# Mutating a helical minibinder against phosphoglycolate phosphatase

The target was phosphoglycolate phosphatase from Burkholderiales, possibly a single domain of the enzyme. The site lay across two of its helices and the loops next to them.

Target sequence: MSTAPKTREFDLIAFDWDGTLFDVNGMGLFDGVLPMLQDLRKRQQVLTVATGKSRKGLSEALSTLQLQSLFGASRTADETAGKPHPLMLHELMGEFGVPPERTLMVGDTTHDLEMAQRAGCSSVGVSYGAHDPTQFAVWQPRFVAHTVRELHDWLLVNG

Starting binder, 66 residues: SEKEIMAILKIIIEILEARLKIAQERVARGIDVEENEEIIKILRKMLGYAWYNYYEIKWRRERRQQ

Here is the predicted structure of the unmutated complex.
Amino acid sequence: MSTAPKTREFDLIAFDWDGTLFDVNGMGLFDGVLPMLQDLRKRQQVLTVATGKSRKGLSEALSTLQLQSLFGASRTADETAGKPHPLMLHELMGEFGVPPERTLMVGDTTHDLEMAQRAGCSSVGVSYGAHDPTQFAVWQPRFVAHTVRELHDWLLVNG
Amino acid sequence: SEKEIMAILKIIIEILEARLKIAQERVARGIDVEENEEIIKILRKMLGYAWYNYYEIKWRRERRQQ
């Protein structure tokens, strides 16, 4: 019996949608997001969405972009407690049996980072979304990515 | 007390993780696959609730120390 390579720390990654993966102003994914998700999928990491959108809103976005198969599951604000309450992360963790210490939340708001800290999970903030990243440090994210390229590189090395 | 509840939850989590590993190994070896896949689902759900409760208590205690 051999140990798995130590190139990944997390078995489950939960992403926020708007401001993290989806550019509301551009009405589509941020440039570089699709290749990033495809690379992570190849590593057999469980990719999920934890969003403030409604189920209807998320389902329409995923259908329009043809991304349903990239995500193993999702949680939306109208199905569970809203951020920063940790419930949506713990529901995703229980669905896949991934403990908090191997779960990563990626988001663009302080609510995403607070939710992760409360859930016992690690987090990465992105600065290109809704919230001012100067407020992220209090929630002790592992990293703050300023571009999708930085996020992608960090997740391949540390994710 | 909250401290005692956290200690109990930690023991429960350890037991559930050990049982999950056994069920996963049996599936990987083709032993009672359908039965063990159902056991995996149940154990994962139980773990989710146990992790949730453990970390919520921890969070409340840490906030009171601020």

All structures and changes in binding described here were computed, and none was measured.

The starting binder met the target through its second helix, using Arg44, Trp51, Tyr52, Tyr55, Glu56 and Trp59. Each mutant was made from, and compared with, the best binder so far, called the reference.

## The helix 2 face and its surroundings

R44I was predicted to bind far more weakly. Binder Arg44 had rested against target Phe96 and Gly97 and hydrogen-bonded to the Phe96 backbone, but the mutant could not be placed reliably. A target helix ends here, and its exposed carbonyls probably suit a long, positive side chain better than a branched hydrocarbon.

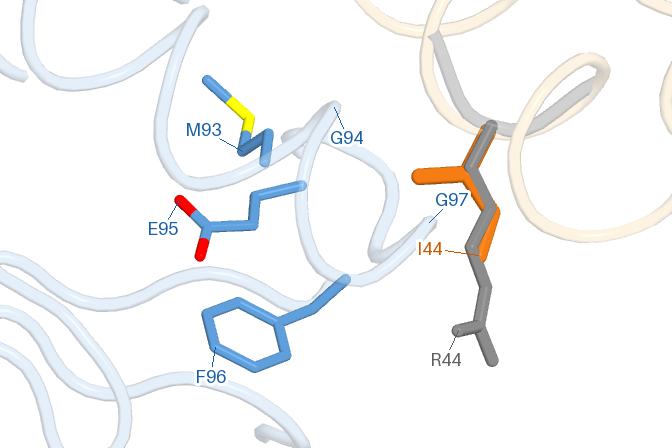
R44I overlaid on the reference pose near target Met93 to Gly97, with the old side chain gray, the new one orange and target residues blue. Only one of the repeated predictions is pictured each time, with dashes for its possible hydrogen bonds; the description keeps to bonds found in a majority of the models.

E17R, in helix 1, left predicted binding essentially unchanged. Binder Glu17 had only grazed target Pro99, and the arginine found no lasting partner. Binder Tyr55 also lost contact with target His90. The mutation was not kept.

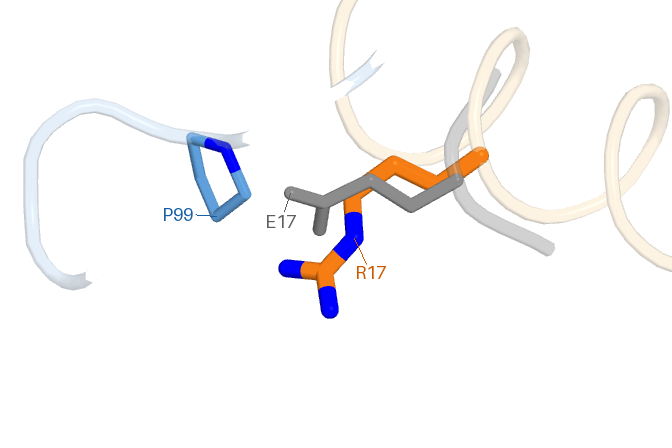
E17R beside target Pro99.

I13D scored above the reference and replaced it. Neither isoleucine nor aspartate at this helix 1 position held a contact with the target, and binder Tyr55 again lost its contact with target His90. The contacts did not explain the gain.

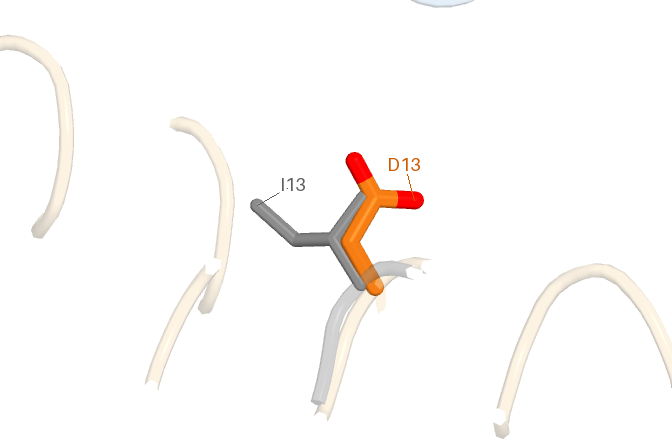
I13D, with no target residue near enough to draw.

With D32N, predicted binding stayed about the same, and the reference was retained. This binder loop position engaged the target in neither form, so its charge seemed to matter little.

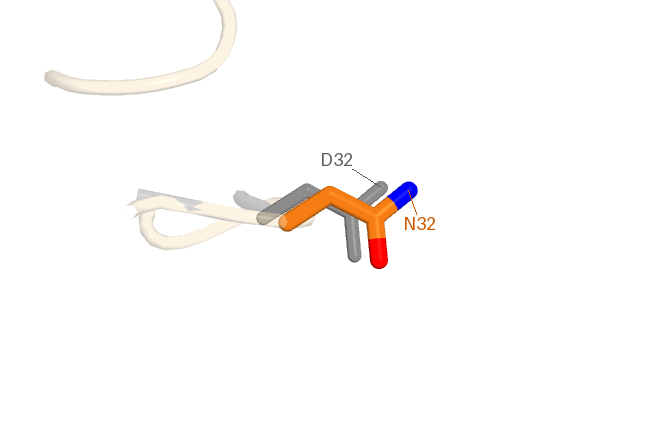
D32N, with no target residue in range.

R44N was computed to be strongly unfavorable. The arginine's contacts with target Phe96 and Gly97 gave way to an uncertain binding mode. Asparagine can donate hydrogen bonds but is short and neutral, which suggested that polarity alone was insufficient here.

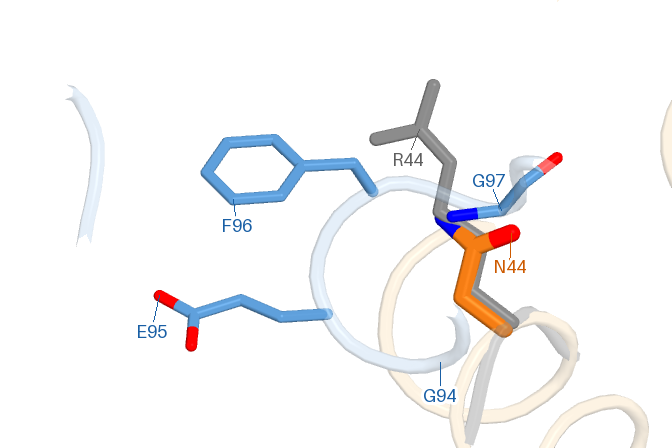
R44N overlaid on the reference pose, with target Gly94, Glu95, Phe96 and Gly97.

Predicted binding was also greatly reduced by E56Q. Binder Glu56 had touched target Pro86 and formed a salt bridge with target Arg118, whereas the mutant gave no dependable complex. Glutamine has nearly the same shape without the charge, so loss of the ion pair was the likely cause.

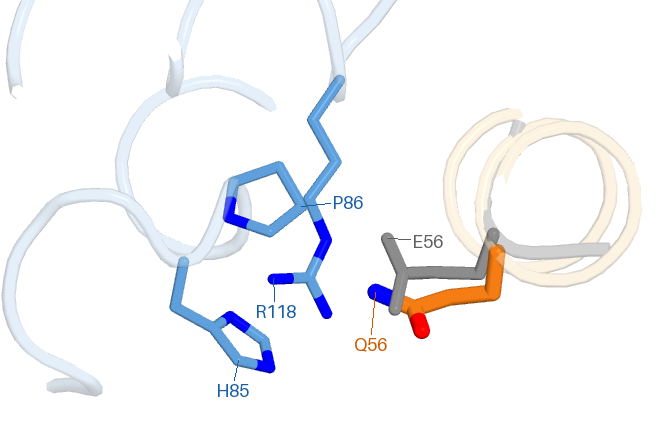
E56Q overlaid on the reference pose, with target His85, Pro86 and Arg118.

## The middle of helix 2 and the flanking positions

G48Q was predicted to bind worse. Binder Gly48 had scarcely reached target His90 and Gly94, while glutamine lay against both and against Glu91. Binder Arg44 gained a hydrogen bond to the target Glu95 backbone, and binder Tyr52 lost target Leu87. Filling the space was not enough, perhaps because a polar amide is costly to bury without a hydrogen-bonding partner.

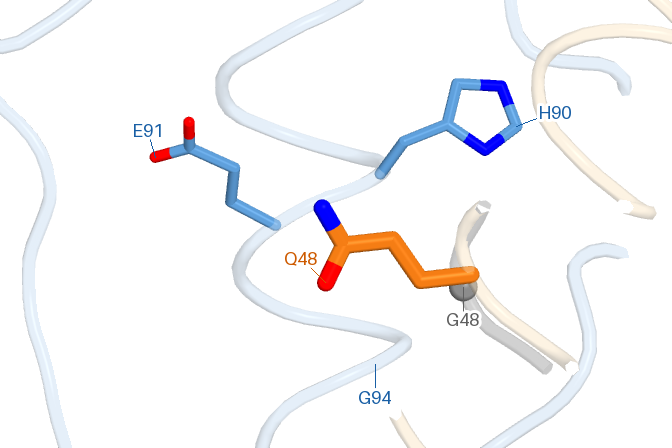
G48Q with target His90, Glu91 and Gly94.

The double mutant Y55L/E56L scored far below the reference. Binder Tyr55 had sat against target Pro100, Ala119 and Gly120, and binder Glu56 had paired with target Arg118. With two leucines, no trustworthy pose emerged. Given E56Q, the lost charge might have been sufficient, so the cost of replacing the tyrosine could not be separated out.

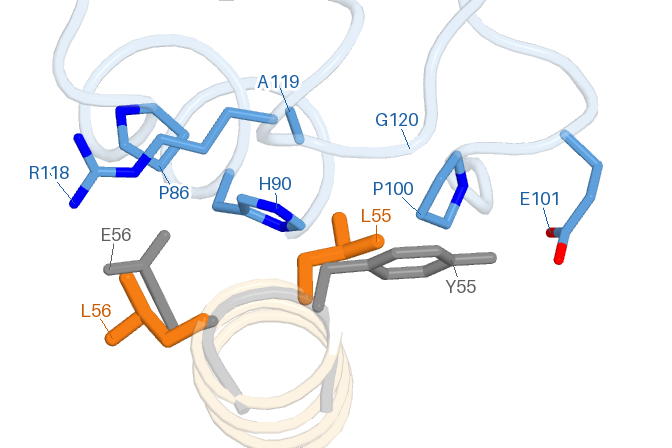
Y55L/E56L overlaid on the reference pose, with target residues including Pro86, Pro100, Arg118, Ala119 and Gly120.

K10W, in helix 1, was predicted to bind much worse. Neither the lysine nor the tryptophan made a persistent contact with the target, so the contacts left this large loss unexplained.

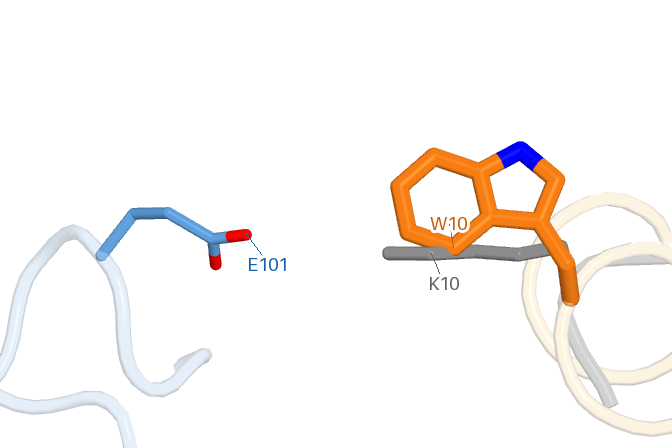
K10W with target Glu101.

R44M/Y55I was computed to be highly unfavorable. It replaced both the binder arginine at target Phe96 and Gly97 and the binder tyrosine at target Pro100, Ala119 and Gly120, and the mutant's placement was uncertain. Methionine offers length without charge, and isoleucine lacks the broad ring. Either mutation, or both, could have been responsible.

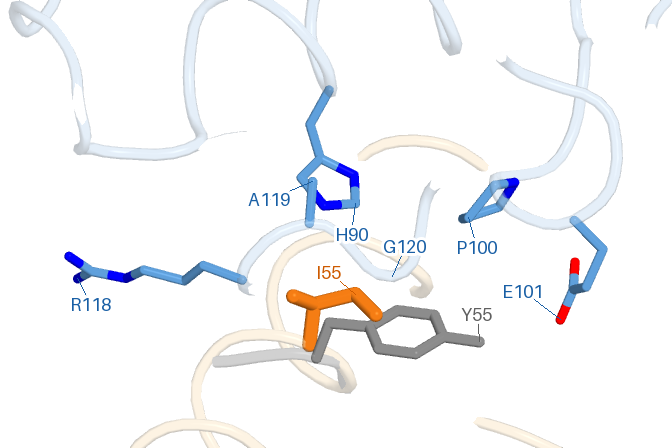
Y55I from R44M/Y55I, overlaid on the reference pose, with target residues including His90, Pro100, Ala119 and Gly120.

R44Y reduced predicted binding sharply. The tyrosine still lay against target Phe96 and Gly97, but it lacked the arginine's charge and backbone hydrogen bond. Covering this patch appeared insufficient, consistent with a preference for positive charge at the end of the target helix.

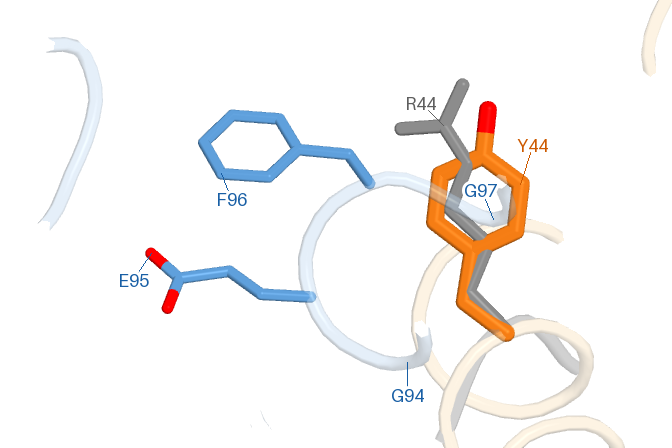
R44Y with target Gly94, Glu95, Phe96 and Gly97.

G48M was predicted to bind more tightly and joined I13D in the reference. Methionine settled against target His90, Glu91 and Gly94, where glycine had made almost no contact. Binder Arg44 gained a hydrogen bond to the target Glu95 backbone, while binder Tyr52 and Glu56 lost target Leu87 and Pro86, respectively.

Glutamine had reached the same target residues and brought the same extra hydrogen bond, with the opposite outcome. The difference therefore probably lay in the side chain's chemistry: methionine is similar in size but much easier to remove from water.

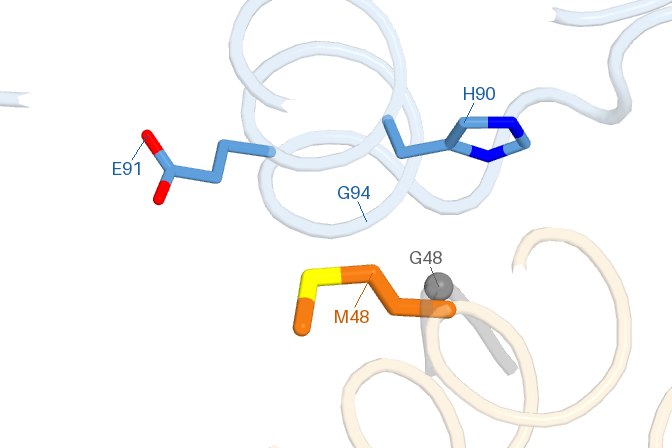
G48M with target His90, Glu91 and Gly94.

## The rim and the outer surface of helix 1

E17R/R44K was computed to be favorable, and both mutations were carried forward. Where binder Glu17 had only brushed target Pro99, Arg17 leaned on it and formed a salt bridge with target Glu101. Binder Lys44 stayed against target Phe96 and Gly97 without the arginine's backbone hydrogen bonds, and binder Tyr52 lost target Pro86.

The new salt bridge was a plausible contributor, but E17R alone had been neutral in an earlier background, so neither mutation could be credited separately. The tolerance of lysine suggested that position 44 depended more on charge and reach than on a particular hydrogen bond.

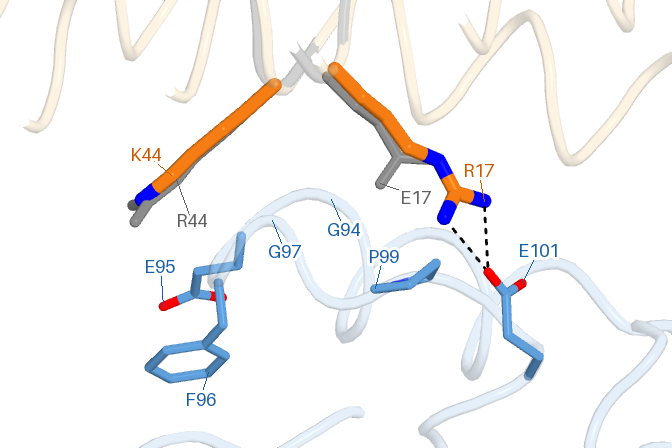
E17R/R44K with target Gly94 to Gly97, Pro99 and Glu101.

R29Q scored about level with the reference and was not adopted. Neither side chain at this helix 1 position held on to the target, which fit the lack of effect.

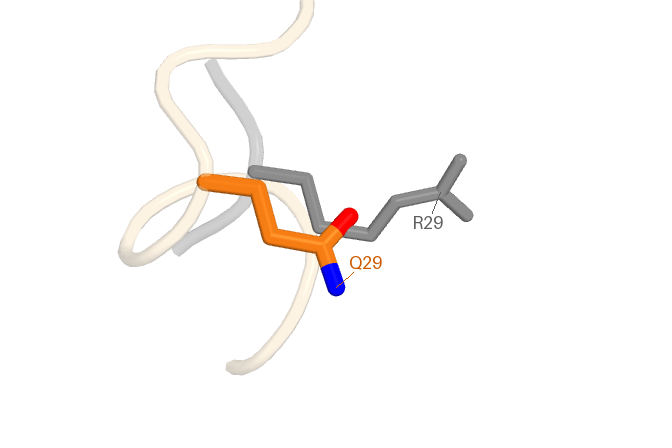
R29Q, with no target residue close enough to show.

Predicted binding was likewise little changed by K3L, and the reference stood. This position near the binder's amino terminus had no stable target contact as either lysine or leucine.

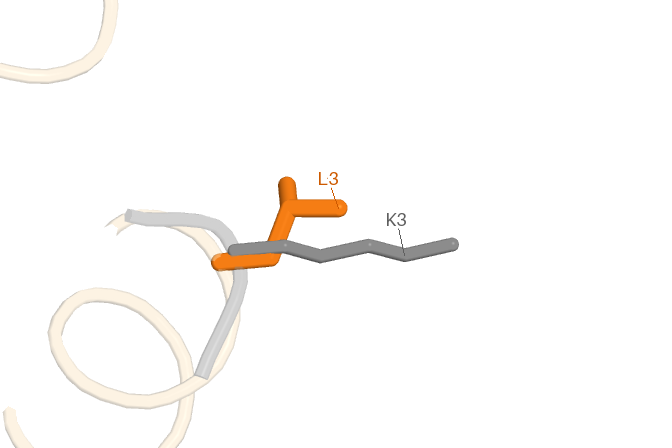
K3L, with no target residue nearby.

K3L/A7R made no appreciable difference to predicted binding and was not kept. The pair effectively moved a positive charge one turn along helix 1, between positions that engaged the target neither before nor after.

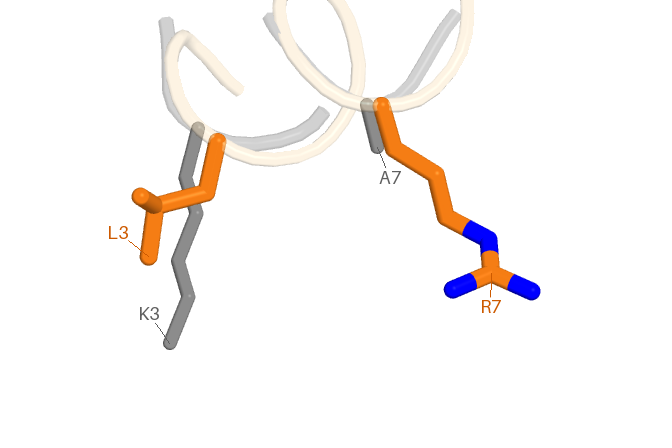
K3L/A7R, with no target residue within drawing distance.

## The target loop around Pro100

W51A was predicted to bind more weakly. Binder Trp51 had spread across target Met93, Gly97, Val98, Pro99 and Pro100, whereas alanine reached only Pro100. Binder Arg17 traded its salt bridge with target Glu101 for a hydrogen bond to the target Gly97 backbone. Glu101 instead formed a salt bridge with binder Lys10 and a hydrogen bond with binder Tyr55. These polar contacts apparently did not make up for the indole's broad nonpolar surface.

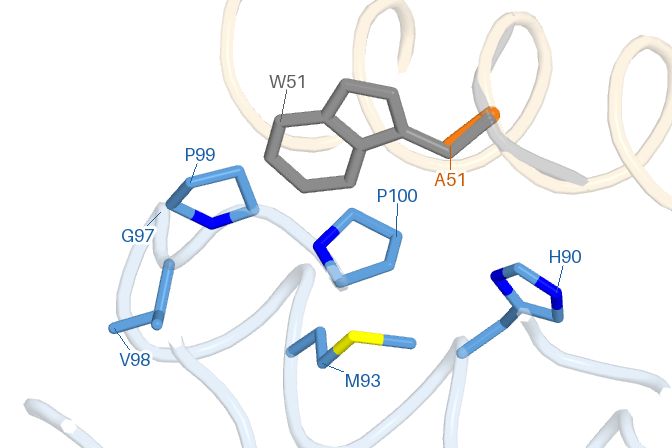
W51A with target His90, Met93 and Gly97 to Pro100.

## The whole interface

The best design overall was I13D/E17R/R44K/G48M, which was predicted to bind far better than the starting binder, with a confidently modelled interface.

Final sequence: SEKEIMAILKIIDEILRARLKIAQERVARGIDVEENEEIIKILKKMLMYAWYNYYEIKWRRERRQQ

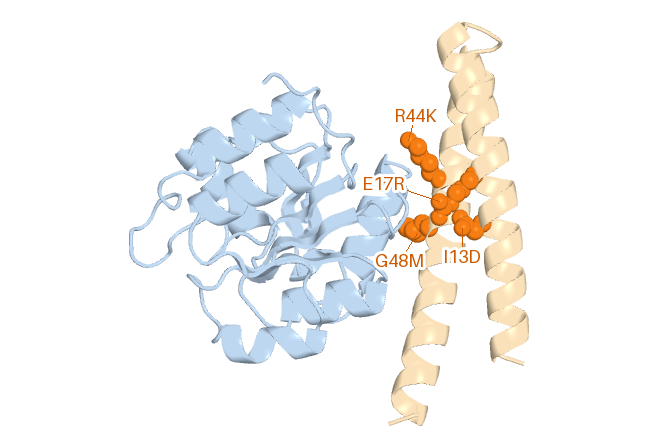
The final complex, with the target pale blue, the binder pale orange and the side chains that differ from the start as orange spheres.

The predictions favored a binder helix with a nonpolar center and charged flanks. At the center, they preferred methionine at position 48, against target His90, Glu91 and Gly94, and a large aromatic at 51, over target Met93 and the loop from Gly97 to Pro100. On the flanks, they favored a long, positive side chain at 44, by target Phe96 and Gly97, and an acidic one at 56, opposite target Arg118.

Binder Tyr52 met target His85 and His90, binder Tyr55 met target Pro100, Ala119 and Gly120, and binder Trp59 met target Gln117 and Arg118, although none of these aromatics was mutated alone. In helix 1, binder Arg17 paired with target Glu101 but was favorable only as part of a double mutant, and binder Asp13 was favored for no visible reason.

The predictions argued against neutral residues at binder positions 44 and 56, a polar amide at 48, a small side chain at 51 and tryptophan at 10. The mutations tried at 3, 7, 29 and 32 made little predicted difference.